The target is a DUF1722 domain-containing protein from Bacillaceae.

Target sequence: MVENITSERVIKNVVERMWSTNKYDVMARGYEYYKKMKPILQRNSVANVSLFYQFLLECKSLPYSKKGVTTTYEHVWGYYKNEATDEEKTRYKQFVSRLQEIESVFYEFPDVVVDAVTFIRELNEKYPKPYITQSTFIYPKPEWNIVIVKGYLYSIVDGVVTKE

Starting minibinder: MEEEDESLDERLERKFREIAEMMEEYMPRFSGRIKRYLKRMWKRLMAKRDSKGRRNRREFEDLIEHLKSVLLALRFDLEEKQ

Computed backbone of the complex, before any changes:
Amino acid sequence: MVENITSERVIKNVVERMWSTNKYDVMARGYEYYKKMKPILQRNSVANVSLFYQFLLECKSLPYSKKGVTTTYEHVWGYYKNEATDEEKTRYKQFVSRLQEIESVFYEFPDVVVDAVTFIRELNEKYPKPYITQSTFIYPKPEWNIVIVKGYLYSIVDGVVTKE
Amino acid sequence: MEEEDESLDERLERKFREIAEMMEEYMPRFSGRIKRYLKRMWKRLMAKRDSKGRRNRREFEDLIEHLKSVLLALRFDLEEKQ
Repeated sequence: MVENITSERVIKNVVERMWSTNKYDVMARGYEYYKKMKPILQRNSVANVSLFYQFLLECKSLPYSKKGVTTTYEHVWGYYKNEATDEEKTRYKQFVSRLQEIESVFYEFPDVVVDAVTFIRELNEKYPKPYITQSTFIYPKPEWNIVIVKGYLYSIVDGVVTKE
Repeated sequence: MEEEDESLDERLERKFREIAEMMEEYMPRFSGRIKRYLKRMWKRLMAKRDSKGRRNRREFEDLIEHLKSVLLALRFDLEEKQ
């Protein structure tokens, strides 16, 4: 028994949360796609939910790029760099170096990317960041279009926001 | 024997146990809809754990990490952390 949401405020919060949880997975495919979402969100009204959903769906079908993954990894590291130990900073630098050697385009993470993301999950267990905990780039999700807002689950399909 | 190195199976079993403990601790505090979602994900996880384990290992790992992230996010919402 699901509830379709009509409140503009709730819809906005759900859209914003869904973007924030998926934006790094989009950026990892290409920074240009990450940039294209910003105008869609700024034009934002209830009427733009379908456009938001369709663009995000399209991005999820694109391959990852070495450049995108590397840029994203550096952005995510930023959440930890001020709390990280010298050993953890050294490990980060080693992963950045190893990422330079991967294929330029891929659909499935090469082992180096799997290991690099695993290291971020280890950091997040030690230094929990809510923003990273919900990130689909760091925590792969079979249902990327479901988000948690204030203790409730919401989904978006096309222009419909549903409380699960 | 692979006991000197924590085997991948041992690591996954530890994470599985951690998730089960988190679910038991926090389940009473969650809404019915969240409980149904978590139970559905748990069933998918159990199906991957017990059926022909070696060919579904990656999916099992992904479901482990997914459930952990959901439980942590729900915990953050309950505590209202900055």

Every structure and binding change here is computed rather than measured.

## Variant 1: F76W

Binder F76, in helix 3, rests against target P130 and T133. Suppose F76W were present: would this become a poorer binder?

Prediction: Yes, a poorer one. The model cannot place the complex reliably, so the contacts offer no explanation. The starting design remains the incumbent.

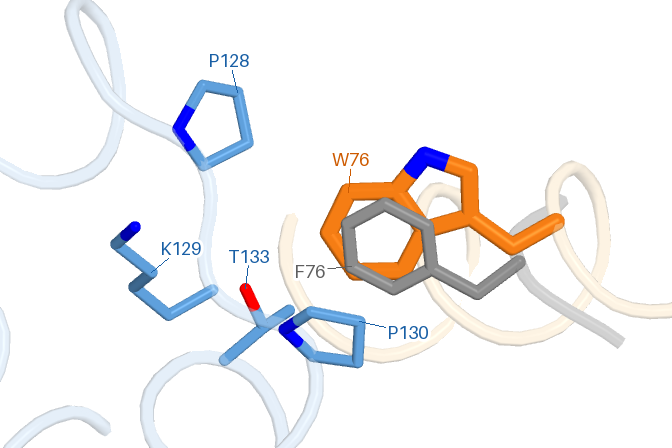
F76W near target P128, K129, P130 and T133, with the old side chain gray, the new one orange and target residues blue. Throughout, dashed lines are the polar contacts of just the one model drawn; a bond that most other predictions lack is treated as absent in the text.

## Variant 2: Y37F/E65R

Binder Y37, in helix 2, touches target L153, while E65, in helix 3, forms a salt bridge with target R121. Might Y37F/E65R weaken binding?

Prediction: Yes, binding weakens, and the pose is uncertain. An arginine facing R121 could be repelled, but the lost tyrosine hydroxyl may also matter. Neither replacement stays.

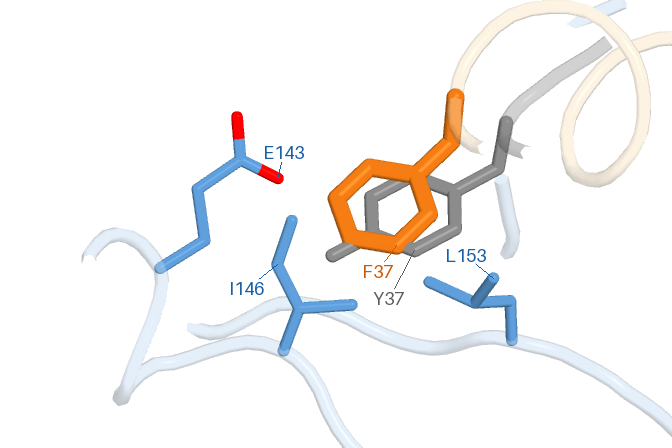
Y37F with target E143, I146 and L153.

## Variant 3: V70F

Binder V70, in helix 3, only grazes target I148. How does the V70F variant bind compared with the incumbent?

Prediction: It binds more tightly. F70 packs against target I148 and L153, so the larger ring probably covers a hydrophobic patch that valine could hardly reach. This becomes the incumbent.

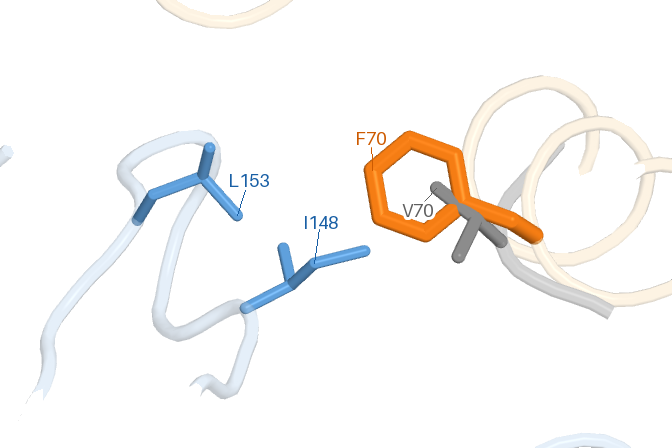
V70F with target I148 and L153.

## Variant 4: R55K/F70I

In helix 3, binder R55 forms a salt bridge with target E108, and F70 lies against target I148 and L153. How does R55K/F70I look for binding?

Prediction: Poor; binding deteriorates. K55 has no lasting partner, and I70 reaches only I148. Either shorter side chain could be responsible, and new contacts from binder Y37 to target E143 and binder D77 to target G151 apparently fail to compensate. The incumbent stays.

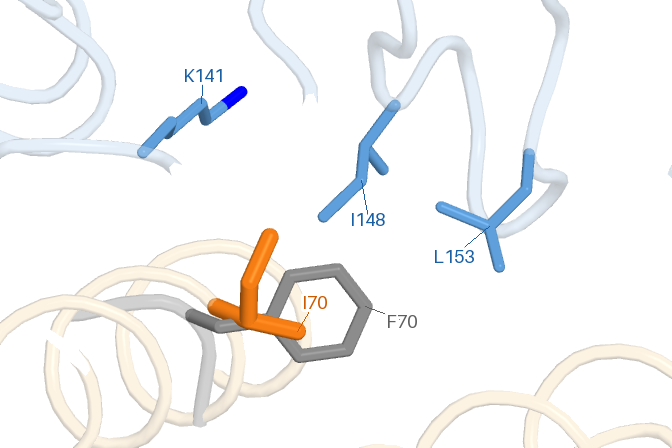
F70I with target K141, I148 and L153.

## Variant 5: Y37F/R44L

In helix 2, binder Y37 touches target L153, and R44 pairs with the negative charge of target E143. Does Y37F/R44L bind more tightly than the incumbent?

Prediction: No, far less tightly, with no dependable pose. Leucine cannot form the salt bridge, a plausible cost. However, both variants containing Y37F lose, so the blame cannot be assigned. Both replacements are dropped.

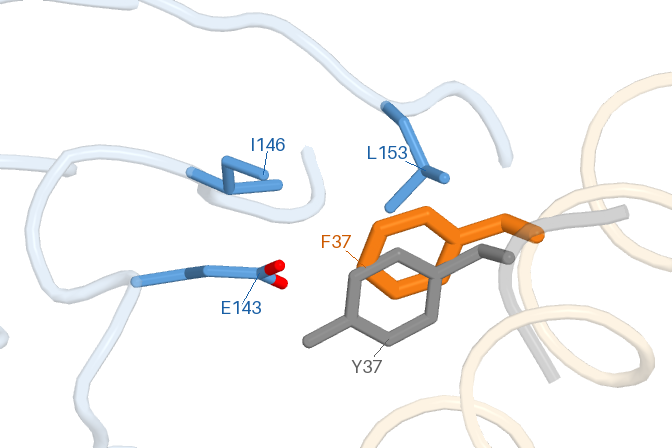
Y37F beside target E143, I146 and L153.

## Variant 6: L63I/D77A

In helix 3, binder L63 sits against target P142, and D77 brushes target G151. Is L63I/D77A predicted to strengthen or weaken binding?

Prediction: To weaken it. I63 makes no consistent target contact, and A77 merely skims target I148 and G151. Isoleucine's earlier branching may spoil the fit against proline, though losing the polar group at 77 could contribute. The incumbent holds.

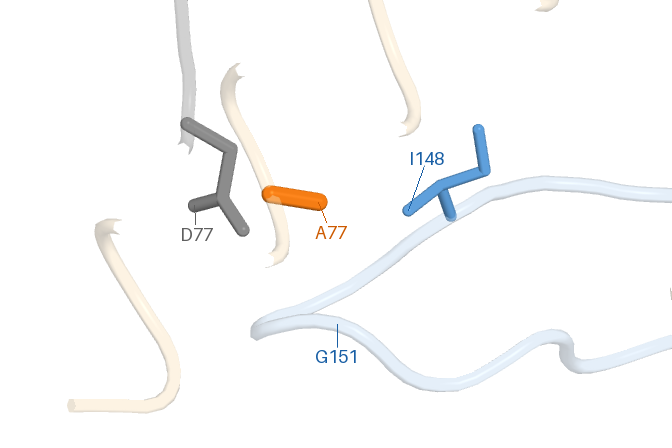
D77A with target I148 and G151.

## Variant 7: L8R/F76W

Binder L8, in helix 1, has no regular target contact, and F76 now rests on target P128. With L8R/F76W, would this become a poorer binder?

Prediction: No, a better one, and it becomes the incumbent. W76 lies against target P130 and T133, while R8 also lacks a regular partner. Binder K81 gains a hydrogen bond to the backbone of target K150, and binder K68 loses its salt bridge to target E125.

F76W lost in variant 1, so its effect may depend on F70 or R8, or R8 may supply the gain indirectly. The contacts do not settle this.

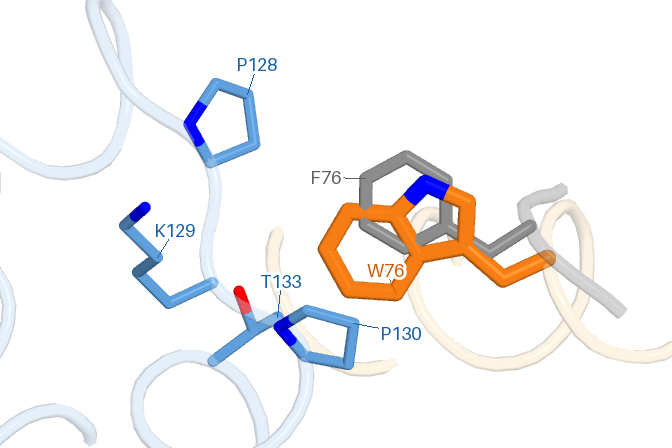
F76W beside target P128, K129, P130 and T133.

## Variant 8: A73D

Binder A73, in helix 3, touches target Q134. Might A73D make for a weaker binder?

Prediction: Yes, a weaker one, so A73 stays. D73 reaches target Q134 and I148, while binder R44 loses its packing against target P142. Holding a charged carboxylate beside hydrophobic I148 probably costs more than the added contact returns.

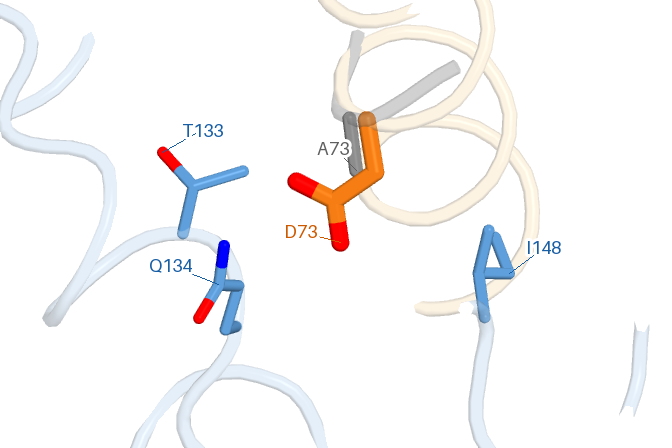
A73D with target T133, Q134 and I148.

## Variant 9: M41Q/A73Q

Binder M41, in helix 2, lies against target P142, and A73 against target Q134. How does M41Q/A73Q compare with the incumbent?

Prediction: It binds more tightly and takes over as incumbent. Q41 only brushes target P142 and E143, while Q73 packs against Q134 and I148. Binder S69 trades packing against target T133 for a hydrogen bond to its backbone. Neutral glutamine may suit I148 better than aspartate does, but neither replacement can be credited alone.

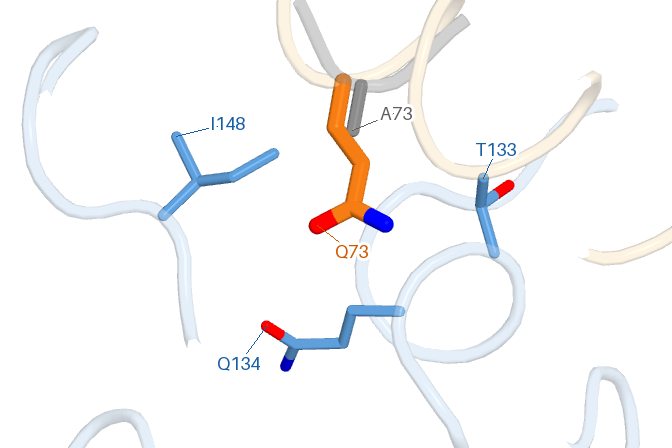
A73Q with target T133, Q134 and I148.

## Variant 10: E65Y/D77S

Binder E65 forms a salt bridge with target R121. Binder D77 now packs against target K150 and G151 and hydrogen-bonds to the G151 backbone. How does E65Y/D77S look for binding?

Prediction: Unremarkable, with binding about the same. Y65 lies against target R121 and Y139, and S77 hydrogen-bonds to the backbone of K150 and G151. Binder D62 picks up a salt bridge with R121, perhaps standing in for E65. The incumbent stays.

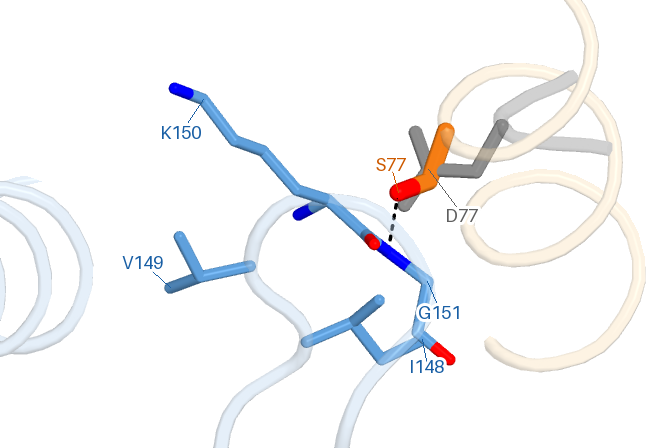
D77S with target I148, V149, K150 and G151.

## Variant 11: F70H/D77L

Binder F70 covers target I148 and L153, and D77 meets target K150 and G151. Does F70H/D77L bind more tightly than the incumbent?

Prediction: No, far less tightly, and it is set aside. H70 contacts target K141 instead, and L77 touches K150 without the G151 hydrogen bond. Binder L63 also loses target P142, and binder Q73 loses I148. A polar ring at the hydrophobic patch and a nonpolar side chain at the backbone site both look mismatched.

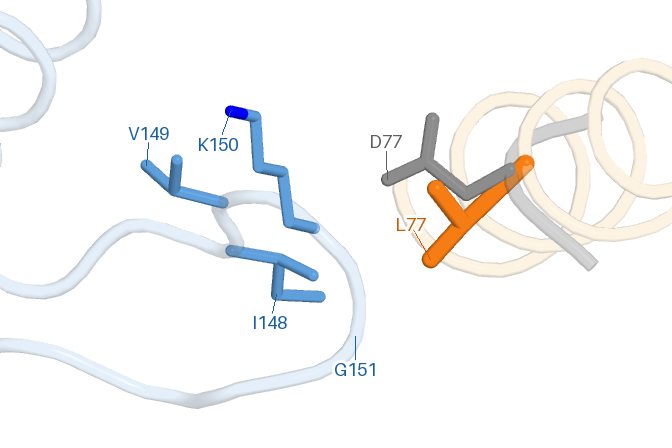
D77L with target I148, V149, K150 and G151.

## Variant 12: F70Y/D77N

Again binder F70 starts against target I148 and L153, and D77 against target K150 and G151. Should F70Y/D77N strengthen or weaken binding?

Prediction: It should weaken it. N77 preserves the aspartate's contacts. Y70 keeps I148 and hydrogen-bonds to target K141 and the I146 backbone, but leaves L153. That lost packing is the likelier cause, although N77 is not tested alone. The incumbent remains.

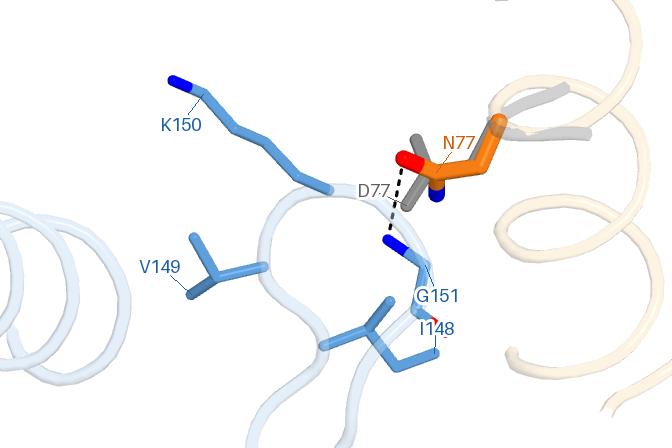
D77N with target I148, V149, K150 and G151.

## Variant 13: E65A/D77E

Binder E65 pairs with target R121, and D77 sits at target K150 and G151. Suppose E65A/D77E were present: would binding suffer?

Prediction: No, it is about as good as before. A65 touches target R121 and Y139, and binder D62 again takes up the salt bridge. The longer E77 retains the G151 hydrogen bond, reaches target I148 and forms a salt bridge with target R17. Gains and losses may cancel, and neither replacement is kept.

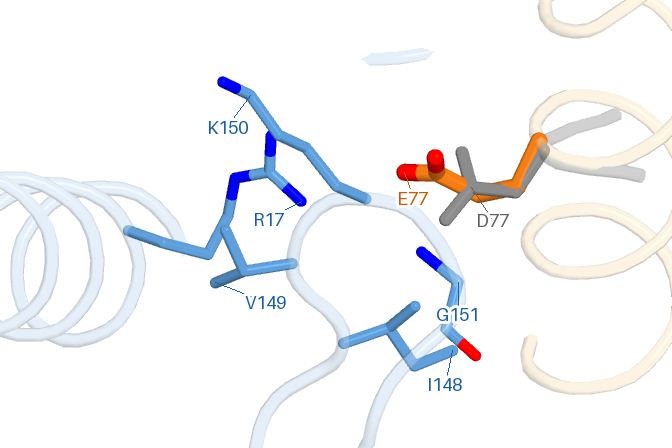
D77E with target R17, I148, V149, K150 and G151.

## Variant 14: S69A

Binder S69, in helix 3, hydrogen-bonds to the backbone of target T133 and touches target Y139. Might S69A weaken binding?

Prediction: Not weaker, just equivalent. A69 keeps Y139 but loses the hydrogen bond, which may be worth little more than a bond to water. S69 stays.

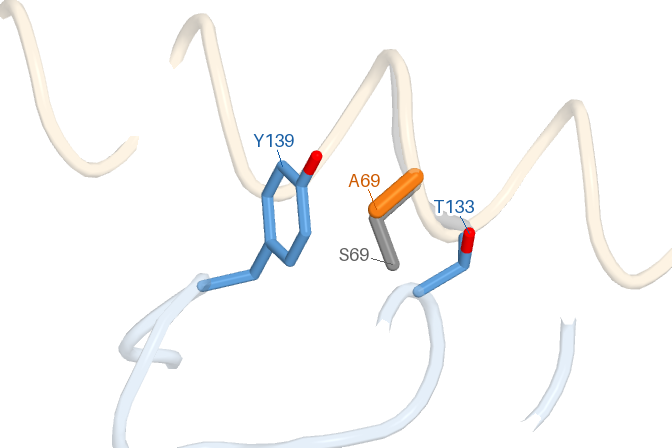
S69A with target T133 and Y139.

## Variant 15: D77S

Binder D77 leans on target K150 and G151, bonding to the latter's backbone. How does D77S alone compare with the incumbent?

Prediction: It binds much as the incumbent does. S77 gives up the packing but keeps the G151 hydrogen bond, suggesting that neither charge nor bulk is needed here. Binder H66 loses target P142, as in variants 10, 13 and 14, without evident cost. D77 stays.

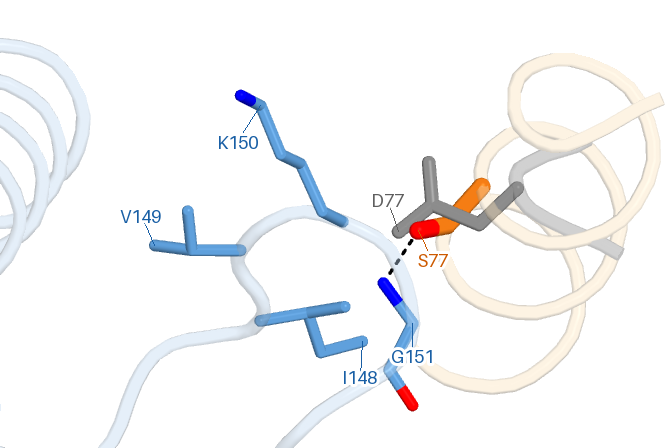
D77S beside target I148, V149, K150 and G151.

## Variant 16: K81M

Binder K81, at the end of helix 3, now barely reaches target K150. How does K81M look for binding?

Prediction: Essentially unchanged. M81 only skims target K150 and G151, probably too peripherally to matter. The incumbent stays.

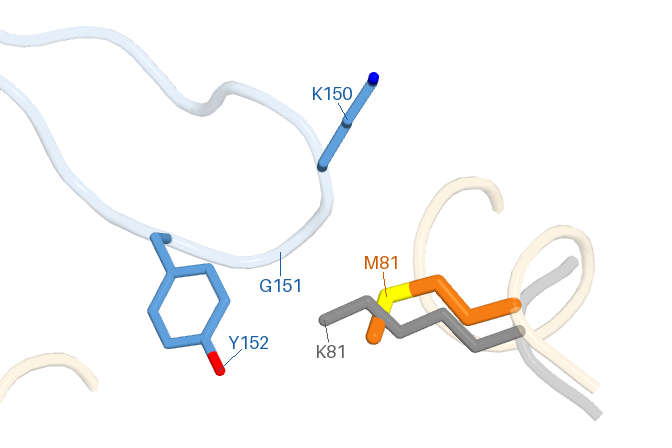
K81M with target K150, G151 and Y152.

## What does this target want?

The best design is variant 9, carrying L8R/M41Q/V70F/A73Q/F76W. It has a confidently modelled interface and is predicted to bind far better than the start.

Final sequence: MEEEDESRDERLERKFREIAEMMEEYMPRFSGRIKRYLKRQWKRLMAKRDSKGRRNRREFEDLIEHLKSFLLQLRWDLEEKQ

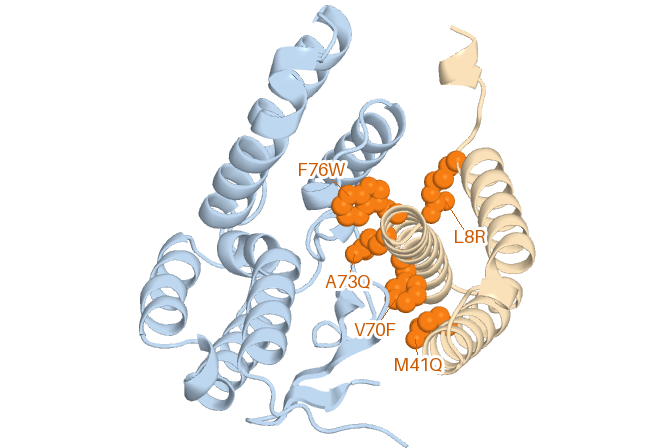
The whole final complex, with the target pale blue, the binder pale orange and the side chains that differ from the start as orange spheres.

The predictions favor a large nonpolar ring at binder position 70, spanning target I148 and L153. V70F is the only gain isolated to one replacement, and variants with isoleucine, histidine or tyrosine there all lose to phenylalanine, each alongside another change. At binder 73, they favor neutral glutamine, tested with Q41, and disfavor aspartate. R8 and W76 are supported only as a pair, and neither is among the final model's main contacts.

They also favor keeping binder Y37 against target I146 and L153, R44 paired with target E143, and L63 against target P142, although each is replaced only in combination.

Binder 77 appears to suit a polar side chain that can bond to the target G151 backbone, since aspartate, serine and glutamate are all tolerated. Binder 65, 69 and 81 allow some latitude, but a positive charge facing target R121 is suspect. Above all, the predictions argue against giving up the hydrophobic patch in exchange for extra polar contacts.